Side-chain choices in a minibinder for a Streptomyces ATP-binding protein

The surface covered by this binder is an exposed beta strand of a Streptomyces ATP-binding protein, together with nearby loop, strand and helix residues. It offers backbone groups for hydrogen bonding and a mixture of nonpolar and charged side chains. The 82-residue minibinder lays its first strand alongside the target's strand and rests its second helix against the same stretch.

Target sequence: MNAEITLAGTDFVQRFSATRRGARLARRLAVQQLDAWGVAYGSRLSDDVAVVVAELAANAVLHGHVTGRDFELRVTPEADGFRVEVSDARGERRPELCAGGPGAESEHGLRLVEALAAEWGVAERIVGKTVWARVTPGTP

Starting binder sequence: SLKVVIAEAAKILREILKEAREAGEKLTAIEVFNLIKRRLRERLGDQPDLEYELDPKKDGTYTFTVRDLNGNVETTKVKDNQ

Modelled complex:
């Protein structure tokens, strides 16, 4: 019986301000949590997760200034790595009248996430919007 | 039906990618996702019980997925190419 895997499967979930300081804290606490789960500071997997968290949080900061909401970071251990999710803290906001203009894009892509993650995507659920990535140790 | 939604989403995605290419613009995946949702609402009306997901792939393909509350899923793949 893999009781340790079940206990290690407890997600790290925390809300952060959609600010540069909040994004830096999210990255720092994610790395700290990985170390607590046995993924050492400075390892490739730790460094890759740190970059992915930083990029997803930066994306949330950029889009969050329109909504004025915190973002939620969830890091979930998987059999072969970690799933990193960044979401609206309070779910989907409607009405759409408050959406920024069509040209409210940023110069940031999620290029580092695309390069480092095994998979990534963006989803709208009934209760909110999420950008997610799967990070594994075998990525080229 | 989901088949109608996914067929329209695929059409919209191809239009978005073509328009961006012709304008010389580089859209983020999140911008593409938001445009798909807005145009689906404009063309097909509100779909409050659907969930959407856009997965950009490393080869320039986009996978778009629609799911209803009953667990039915439809997916399409669209490549950004000439």
């Amino acid at each position: 019986m893999n009781a340790e895997i079940t206990l290690a499967g407890t997600d790290f979930v925390q809300r952060f301000s959609a600010t540069r300081r909040g994004a830096r804290l999210a990255r720092r606490l994610a790395v700290q949590q990985l170390d607590a789960w046995g993924v050492a500071y400075g390892s490739r997997l730790s460094d890759d997760v740190a970059v992915v968290v930083a990029e997803l949080a930066a994306n949330a900061v950029l889009h969050g200034h329109v909504t004025g909401r915190d973002f939620e970071l969830r890091v979930t251990p998987e059999a072969d790595g970690f799933r990193v999710e960044v979401s609206d803290a309070r779910g989907e906001r409607r009405p759409e009248l408050c959406a920024g203009g069509p040209g409210a894009e940023s110069e940031h892509g999620l290029r580092l996430v695309e390069a480092l993650a095994a998979e990534w995507g963006v989803a709208e659920r009934i209760v909110g919007k999420t950008v997610w990535a799967r990070v594994t140790p075998g990525t080229p | 039906s989901l088949k109608v939604v996914i067929a329209e989403a695929a059409k919209i995605l191809r239009e978005i990618l073509k328009e961006a290419r012709e304008a010389g613009e580089k859209l983020t995946a999140i911008e593409v996702f938001n445009l798909i949702k807005r145009r689906l609402r404009e063309r097909l009306g509100d779909q409050p019980d659907l969930e959407y997901e856009l997965d950009p792939k490393k080869d320039g393909t986009y996978t778009f997925t629609v799911r209803d509350l009953n667990g039915n899923v439809e997916t399409t793949k669209v490549k950004d190419n000439q």

All structures and binding effects described here are inferred by computation, not measured. Each trial makes one substitution in the template, meaning the best binder so far, which is initially the starting sequence.

1. Binder Leu54, in the first strand, shares a backbone hydrogen bond with target Val122. Does changing leucine 54 to lysine damage predicted binding? It does, severely, and the template keeps leucine. The variant cannot be placed on the target with confidence, so its contacts are unknown. Lysine has the same backbone groups as leucine, which suggests that the trouble lies in putting a charge where a nonpolar side chain fits.

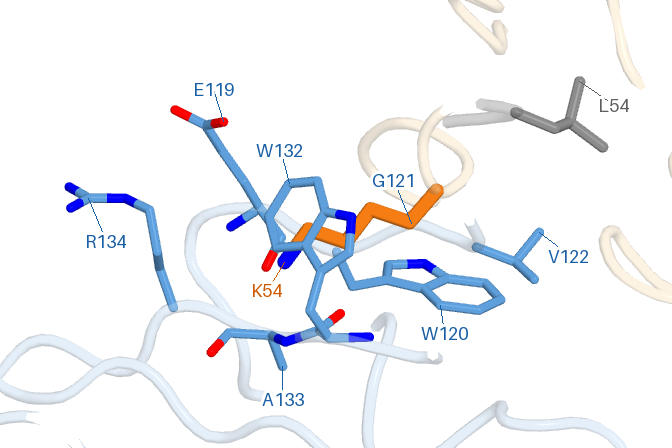
Leucine 54 to lysine, overlaid on the template's pose, with the old side chain in gray, the new one in orange and target residues, including Trp120, Val122 and Trp132, in blue. Only one of the repeated predictions is pictured each time, with dashes for its possible hydrogen bonds; the text counts only contacts that most of the models share.

2. Binder Glu51, in the same strand, lies against target Arg125 and Ile126 and hydrogen-bonds to the latter's backbone. Does changing glutamate 51 to aspartate lose or gain predicted affinity? It loses affinity, so glutamate stays. No reliable bound arrangement emerges. Aspartate keeps the charge but is one carbon shorter, and may be unable to reach this target loop.

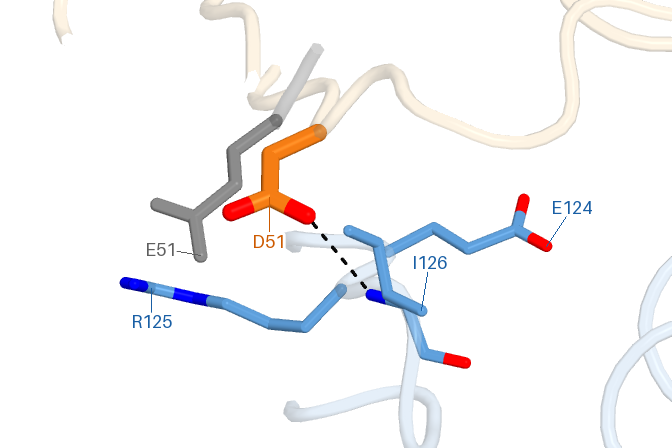
Glutamate 51 to aspartate, beside target Glu124, Arg125 and Ile126.

3. Binder Ala29, in the second helix, touches target Trp120. If alanine 29 is changed to leucine, does binding suffer? No, it is predicted to improve, and Leu29 enters the template. Leucine keeps the contact with target Trp120 and extends to Gly121 and Val122. The larger nonpolar side chain probably covers surface that alanine's methyl group leaves open.

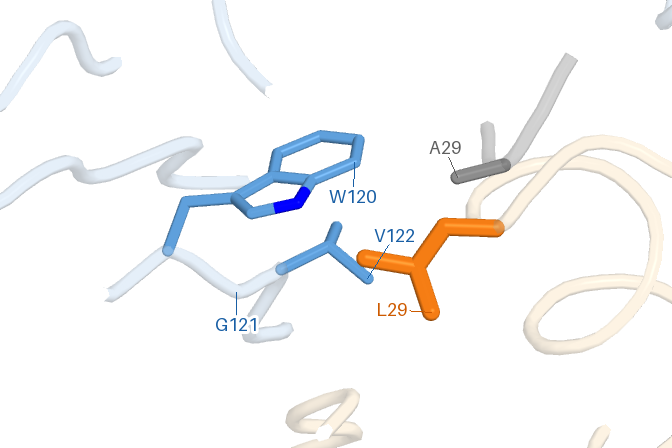
Alanine 29 to leucine, with target Trp120, Gly121 and Val122.

4. Binder Arg38, also in the second helix, makes no lasting contact with the target. Does changing arginine 38 to alanine make a weaker binder? The two are predicted to be about equivalent, and the template is unchanged. Alanine does not engage the target either, so this position appears to contribute little to the interface.

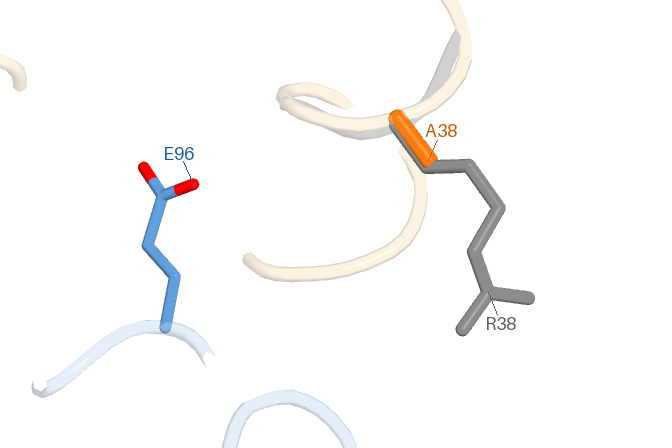
Arginine 38 to alanine, shown with target Glu96.

5. Binder Pro56, in the first strand, rests on target Trp120. Is changing proline 56 to valine harmful to binding? It is not; predicted binding improves greatly, and Val56 is carried forward. Valine forms a backbone hydrogen bond with target Trp120. Proline lacks an amide hydrogen, so replacing it plausibly lets the strands pair further. The binder also shifts: its Lys57 meets target Glu119, and its Asp55 sits against target Trp132, close to the like charge of Glu119. Binder Leu29 leaves target Val122, and binder Phe33 leaves target Ala123. The gain may therefore reflect the new seating as well as the new bond.

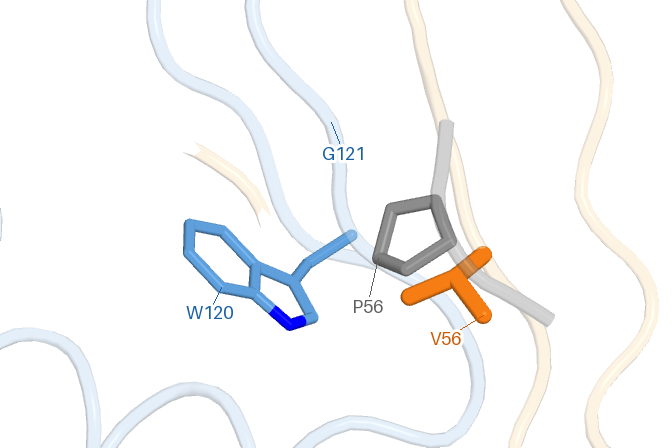
Proline 56 to valine, next to target Trp120 and Gly121.

6. Binder Leu54 still pairs its backbone with target Val122. Is affinity lost or gained on changing leucine 54 to tryptophan? The predicted loss is large, and leucine remains. The backbone bond survives, but binder Leu29 parts from target Gly121, and binder Ile30 from target Val122. The bulky ring may push the helix out of position. Together with the lysine result, this suggests a need for a nonpolar side chain of moderate size.

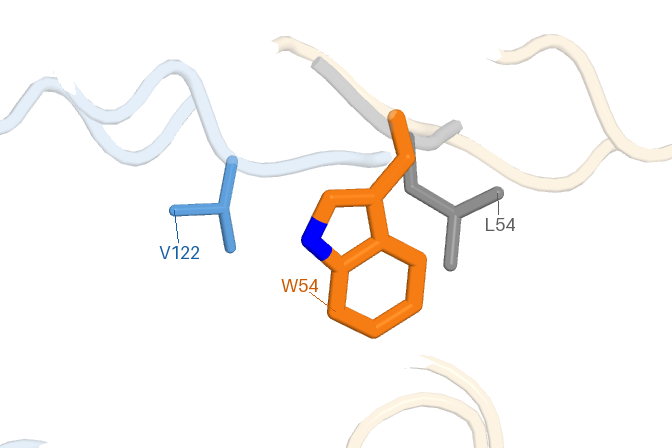
Leucine 54 to tryptophan, with target Val122.

7. Binder Lys57, at the end of the first strand, leans on target Glu119. Would changing lysine 57 to leucine make binding suffer? Yes, modelled binding suffers, and the template keeps lysine. Leucine still touches target Glu119, while binder Lys37 no longer rests against target Glu124. A likely cost is the removal of a positive charge beside an acidic residue, although no salt bridge is modelled for Lys57.

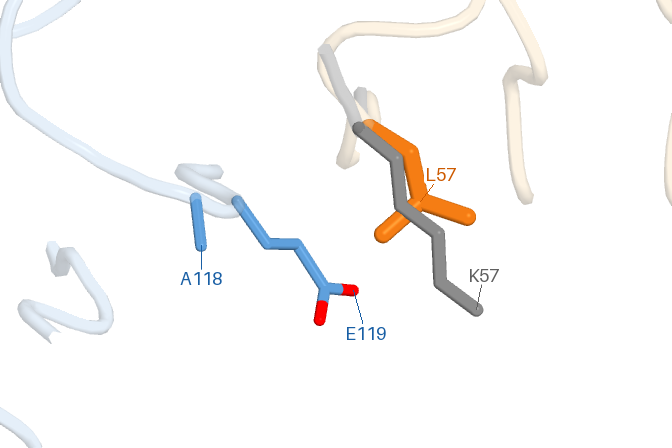
Lysine 57 to leucine, beside target Ala118 and Glu119.

8. Binder Glu51 contacts target Arg125 and Ile126, with a hydrogen bond to the Ile126 backbone. Does changing glutamate 51 to glutamine weaken the binder? Yes, it is predicted to be weaker, and the substitution is dropped. Glutamine touches target Arg125 but loses both interactions with Ile126. Elsewhere, binder Asp55 meets target Glu119, and binder Lys37 loses its packing against target Glu124. Since aspartate preserves charge and glutamine preserves length, the position seems to need both.

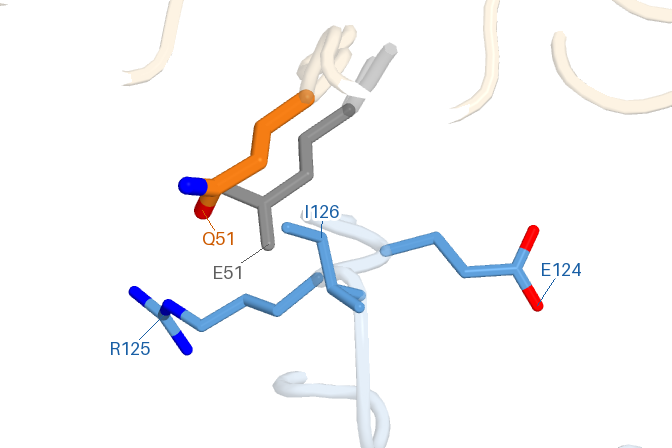
Glutamate 51 to glutamine, with target Glu124, Arg125 and Ile126.

9. Binder Asp55, in the first strand, lies on target Trp132 and near the negative charge of target Glu119. Does changing aspartate 55 to glutamate impair binding? It does in the prediction, so the template stands. Glutamate has the same neighbours, and the contacts alone do not explain the decline. One possibility is that the longer side chain makes the repulsion harder to avoid.

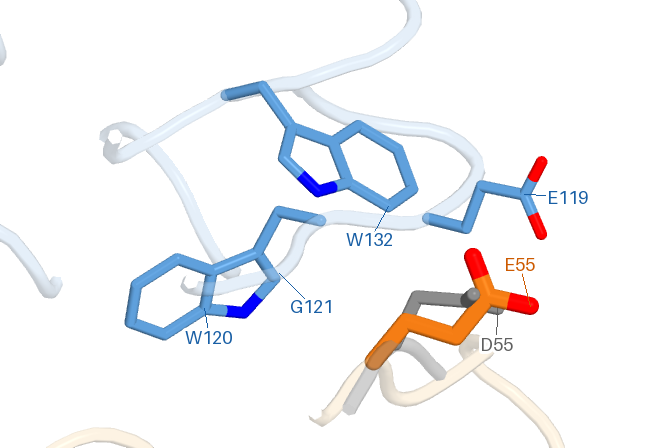
Aspartate 55 to glutamate, among target Glu119, Trp120, Gly121 and Trp132.

10. Binder Glu31, in the second helix, only grazes target Glu107. Does changing glutamate 31 to aspartate lower or raise affinity? Neither; computed affinity is about the same, and glutamate is retained. The shorter side chain has no persistent target contact, which suggests that the original glancing one is worth little.

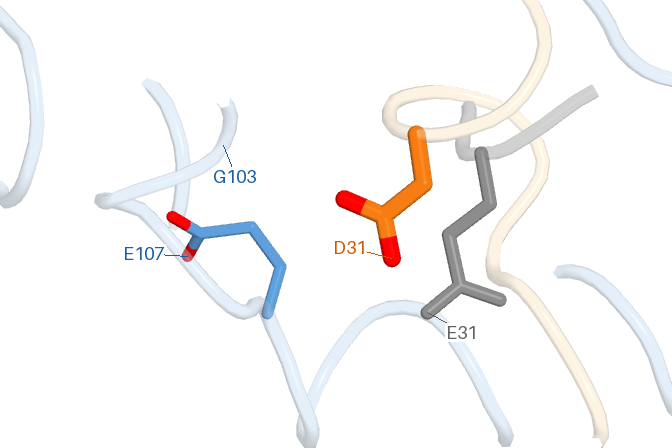
Glutamate 31 to aspartate, shown with target Gly103 and Glu107.

11. Binder Lys57 sits against target Glu119. If lysine 57 is changed to isoleucine, does binding suffer? Yes, it is expected to, and lysine again stays. Isoleucine keeps that contact, but neighbouring binder Lys58 loses its packing and backbone hydrogen bond with target Ala118. Isoleucine generally suits strands, yet it falls short here as leucine does, pointing to the lost charge as a plausible common cause.

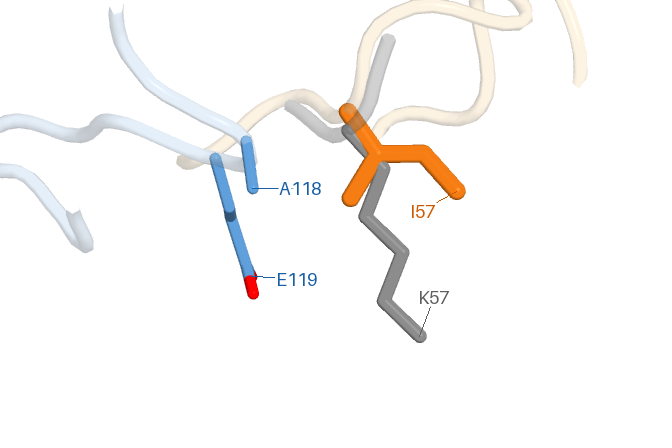
Lysine 57 to isoleucine, next to target Ala118 and Glu119.

12. Binder Leu29 now covers target Trp120 and Gly121. Is the binder weaker after changing leucine 29 to valine? It is predicted to be roughly equivalent, and the template keeps leucine. Valine reaches the same target residues. Binder Val56 also settles against target Trp120, while binder Arg67 approaches the like charge of target Arg125. Either branched side chain seems large enough for this patch.

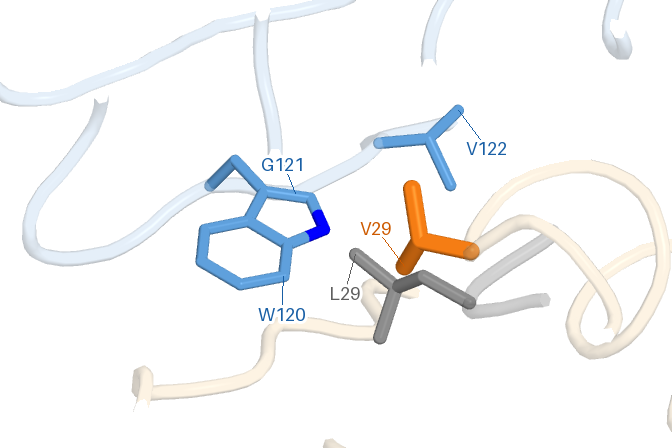
Leucine 29 to valine, with target Trp120, Gly121 and Val122.

13. Binder Ile30, in the second helix, nestles against target Trp120 and Val122. Does changing isoleucine 30 to arginine damage binding? It does; predicted binding declines, and isoleucine is kept. Arginine merely brushes target Asn59, His63, Val122 and Val131. Binder Phe33 gains contact with target Ala123, and binder Asp55 with target Glu119, but these apparently cannot make up for trading close nonpolar packing for a long, charged side chain.

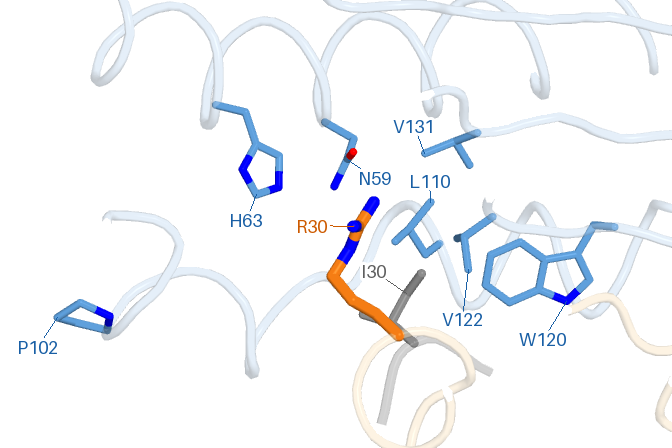
Isoleucine 30 to arginine, with target residues including Asn59, His63, Trp120, Val122 and Val131.

14. Binder Phe33, a turn further along the helix, spans target Val122 and Glu124. Does changing phenylalanine 33 to valine cost affinity or add to it? It costs predicted affinity, so phenylalanine remains. Valine hardly reaches target Glu124, and binder Lys37 also stops packing against that residue. The large ring probably bridges a gap between helix and target that valine cannot fill.

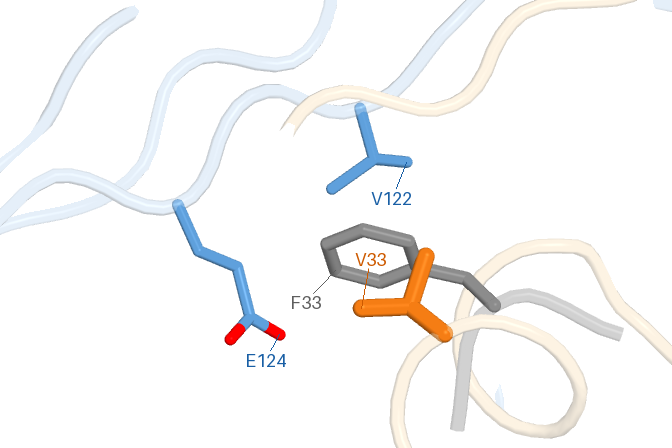
Phenylalanine 33 to valine, beside target Val122 and Glu124.

15. Binder Asp55 touches target Trp132 and lies close to target Glu119. Would binding suffer on changing aspartate 55 to serine? No, it is predicted to improve, and Ser55 joins the template. Serine keeps the contact with target Trp132 and both touches and hydrogen-bonds to target Glu119, although binder Leu69 loses contact with target Ile126. The likely benefit is that a neutral hydrogen-bond donor replaces a repelling charge, one that glutamate leaves in place.

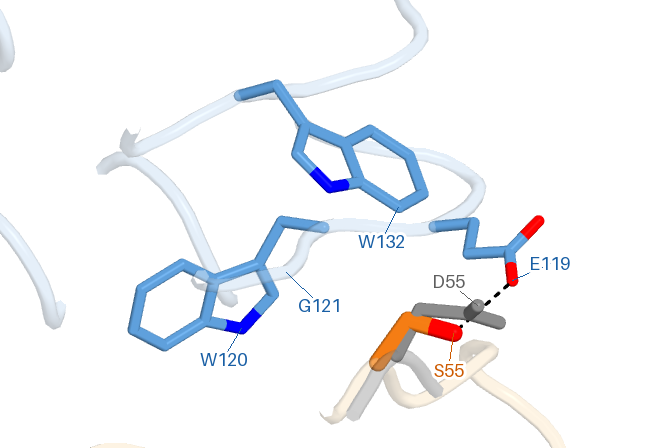
Aspartate 55 to serine, among target Glu119, Trp120, Gly121 and Trp132.

16. In the template carrying Ser55, binder Leu29 still rests on target Trp120 and Gly121. Does changing leucine 29 to valine give a weaker binder in this setting? No, predicted binding is about level, and leucine stays. Valine preserves both contacts. Binder Thr28 and Ile30 gain contact with target Trp120, and Ile30 also with target Val131. Additional contacts evidently need not mean stronger predicted binding.

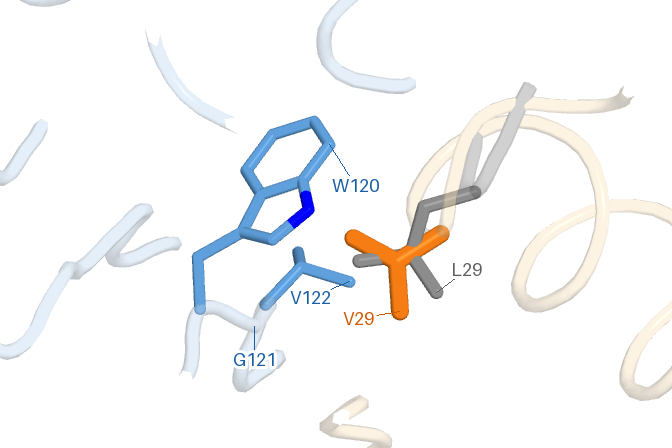
Leucine 29 to valine, beside target Trp120, Gly121 and Val122.

The best design overall is the template from trial 15, which combines alanine 29 to leucine, proline 56 to valine and aspartate 55 to serine. It is predicted to bind far better than the starting design, and its interface is modelled with confidence.

Final binder sequence: SLKVVIAEAAKILREILKEAREAGEKLTLIEVFNLIKRRLRERLGDQPDLEYELSVKKDGTYTFTVRDLNGNVETTKVKDNQ

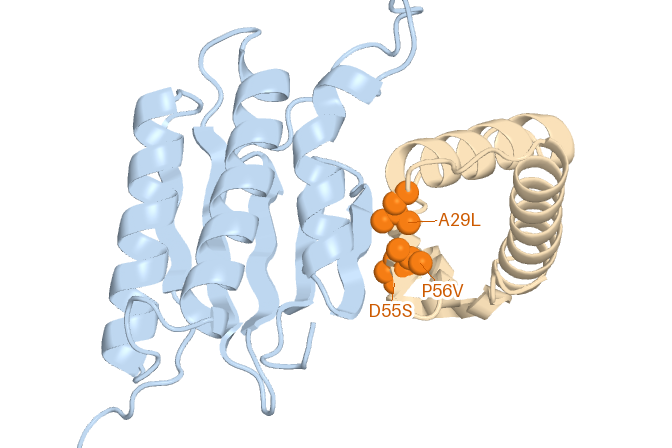
The whole final complex, with the target in pale blue, the binder in pale orange and the side chains that differ from the start as orange spheres.

The predictions favor a binder that pairs its backbone along the target's strand: binder Tyr52, Leu54, Val56 and Lys58 bond to target Glu124, Val122, Trp120 and Ala118, respectively. Binder position 56 does better with valine, which has an amide hydrogen to offer, and position 54 with a medium-sized nonpolar residue such as leucine. Near target Glu119, the preferred binder residues are a small neutral hydrogen-bond donor at 55 and a positively charged lysine at 57. At the other end, binder Glu51 appears to supply the length and charge that suit target Arg125 and Ile126.

On the binder's helix, the predictions favor nonpolar cover for the target stretch from Trp120 to Glu124: leucine or valine at 29, isoleucine at 30 and a large ring at 33. The substitutions tried at binder positions 31 and 38 make little difference. The predictions argue against proline at 56, lysine or tryptophan at 54, an acidic residue at 55, a nonpolar one at 57, a shorter or uncharged one at 51, arginine at 30, and side chains as small as alanine at 29 or valine at 33.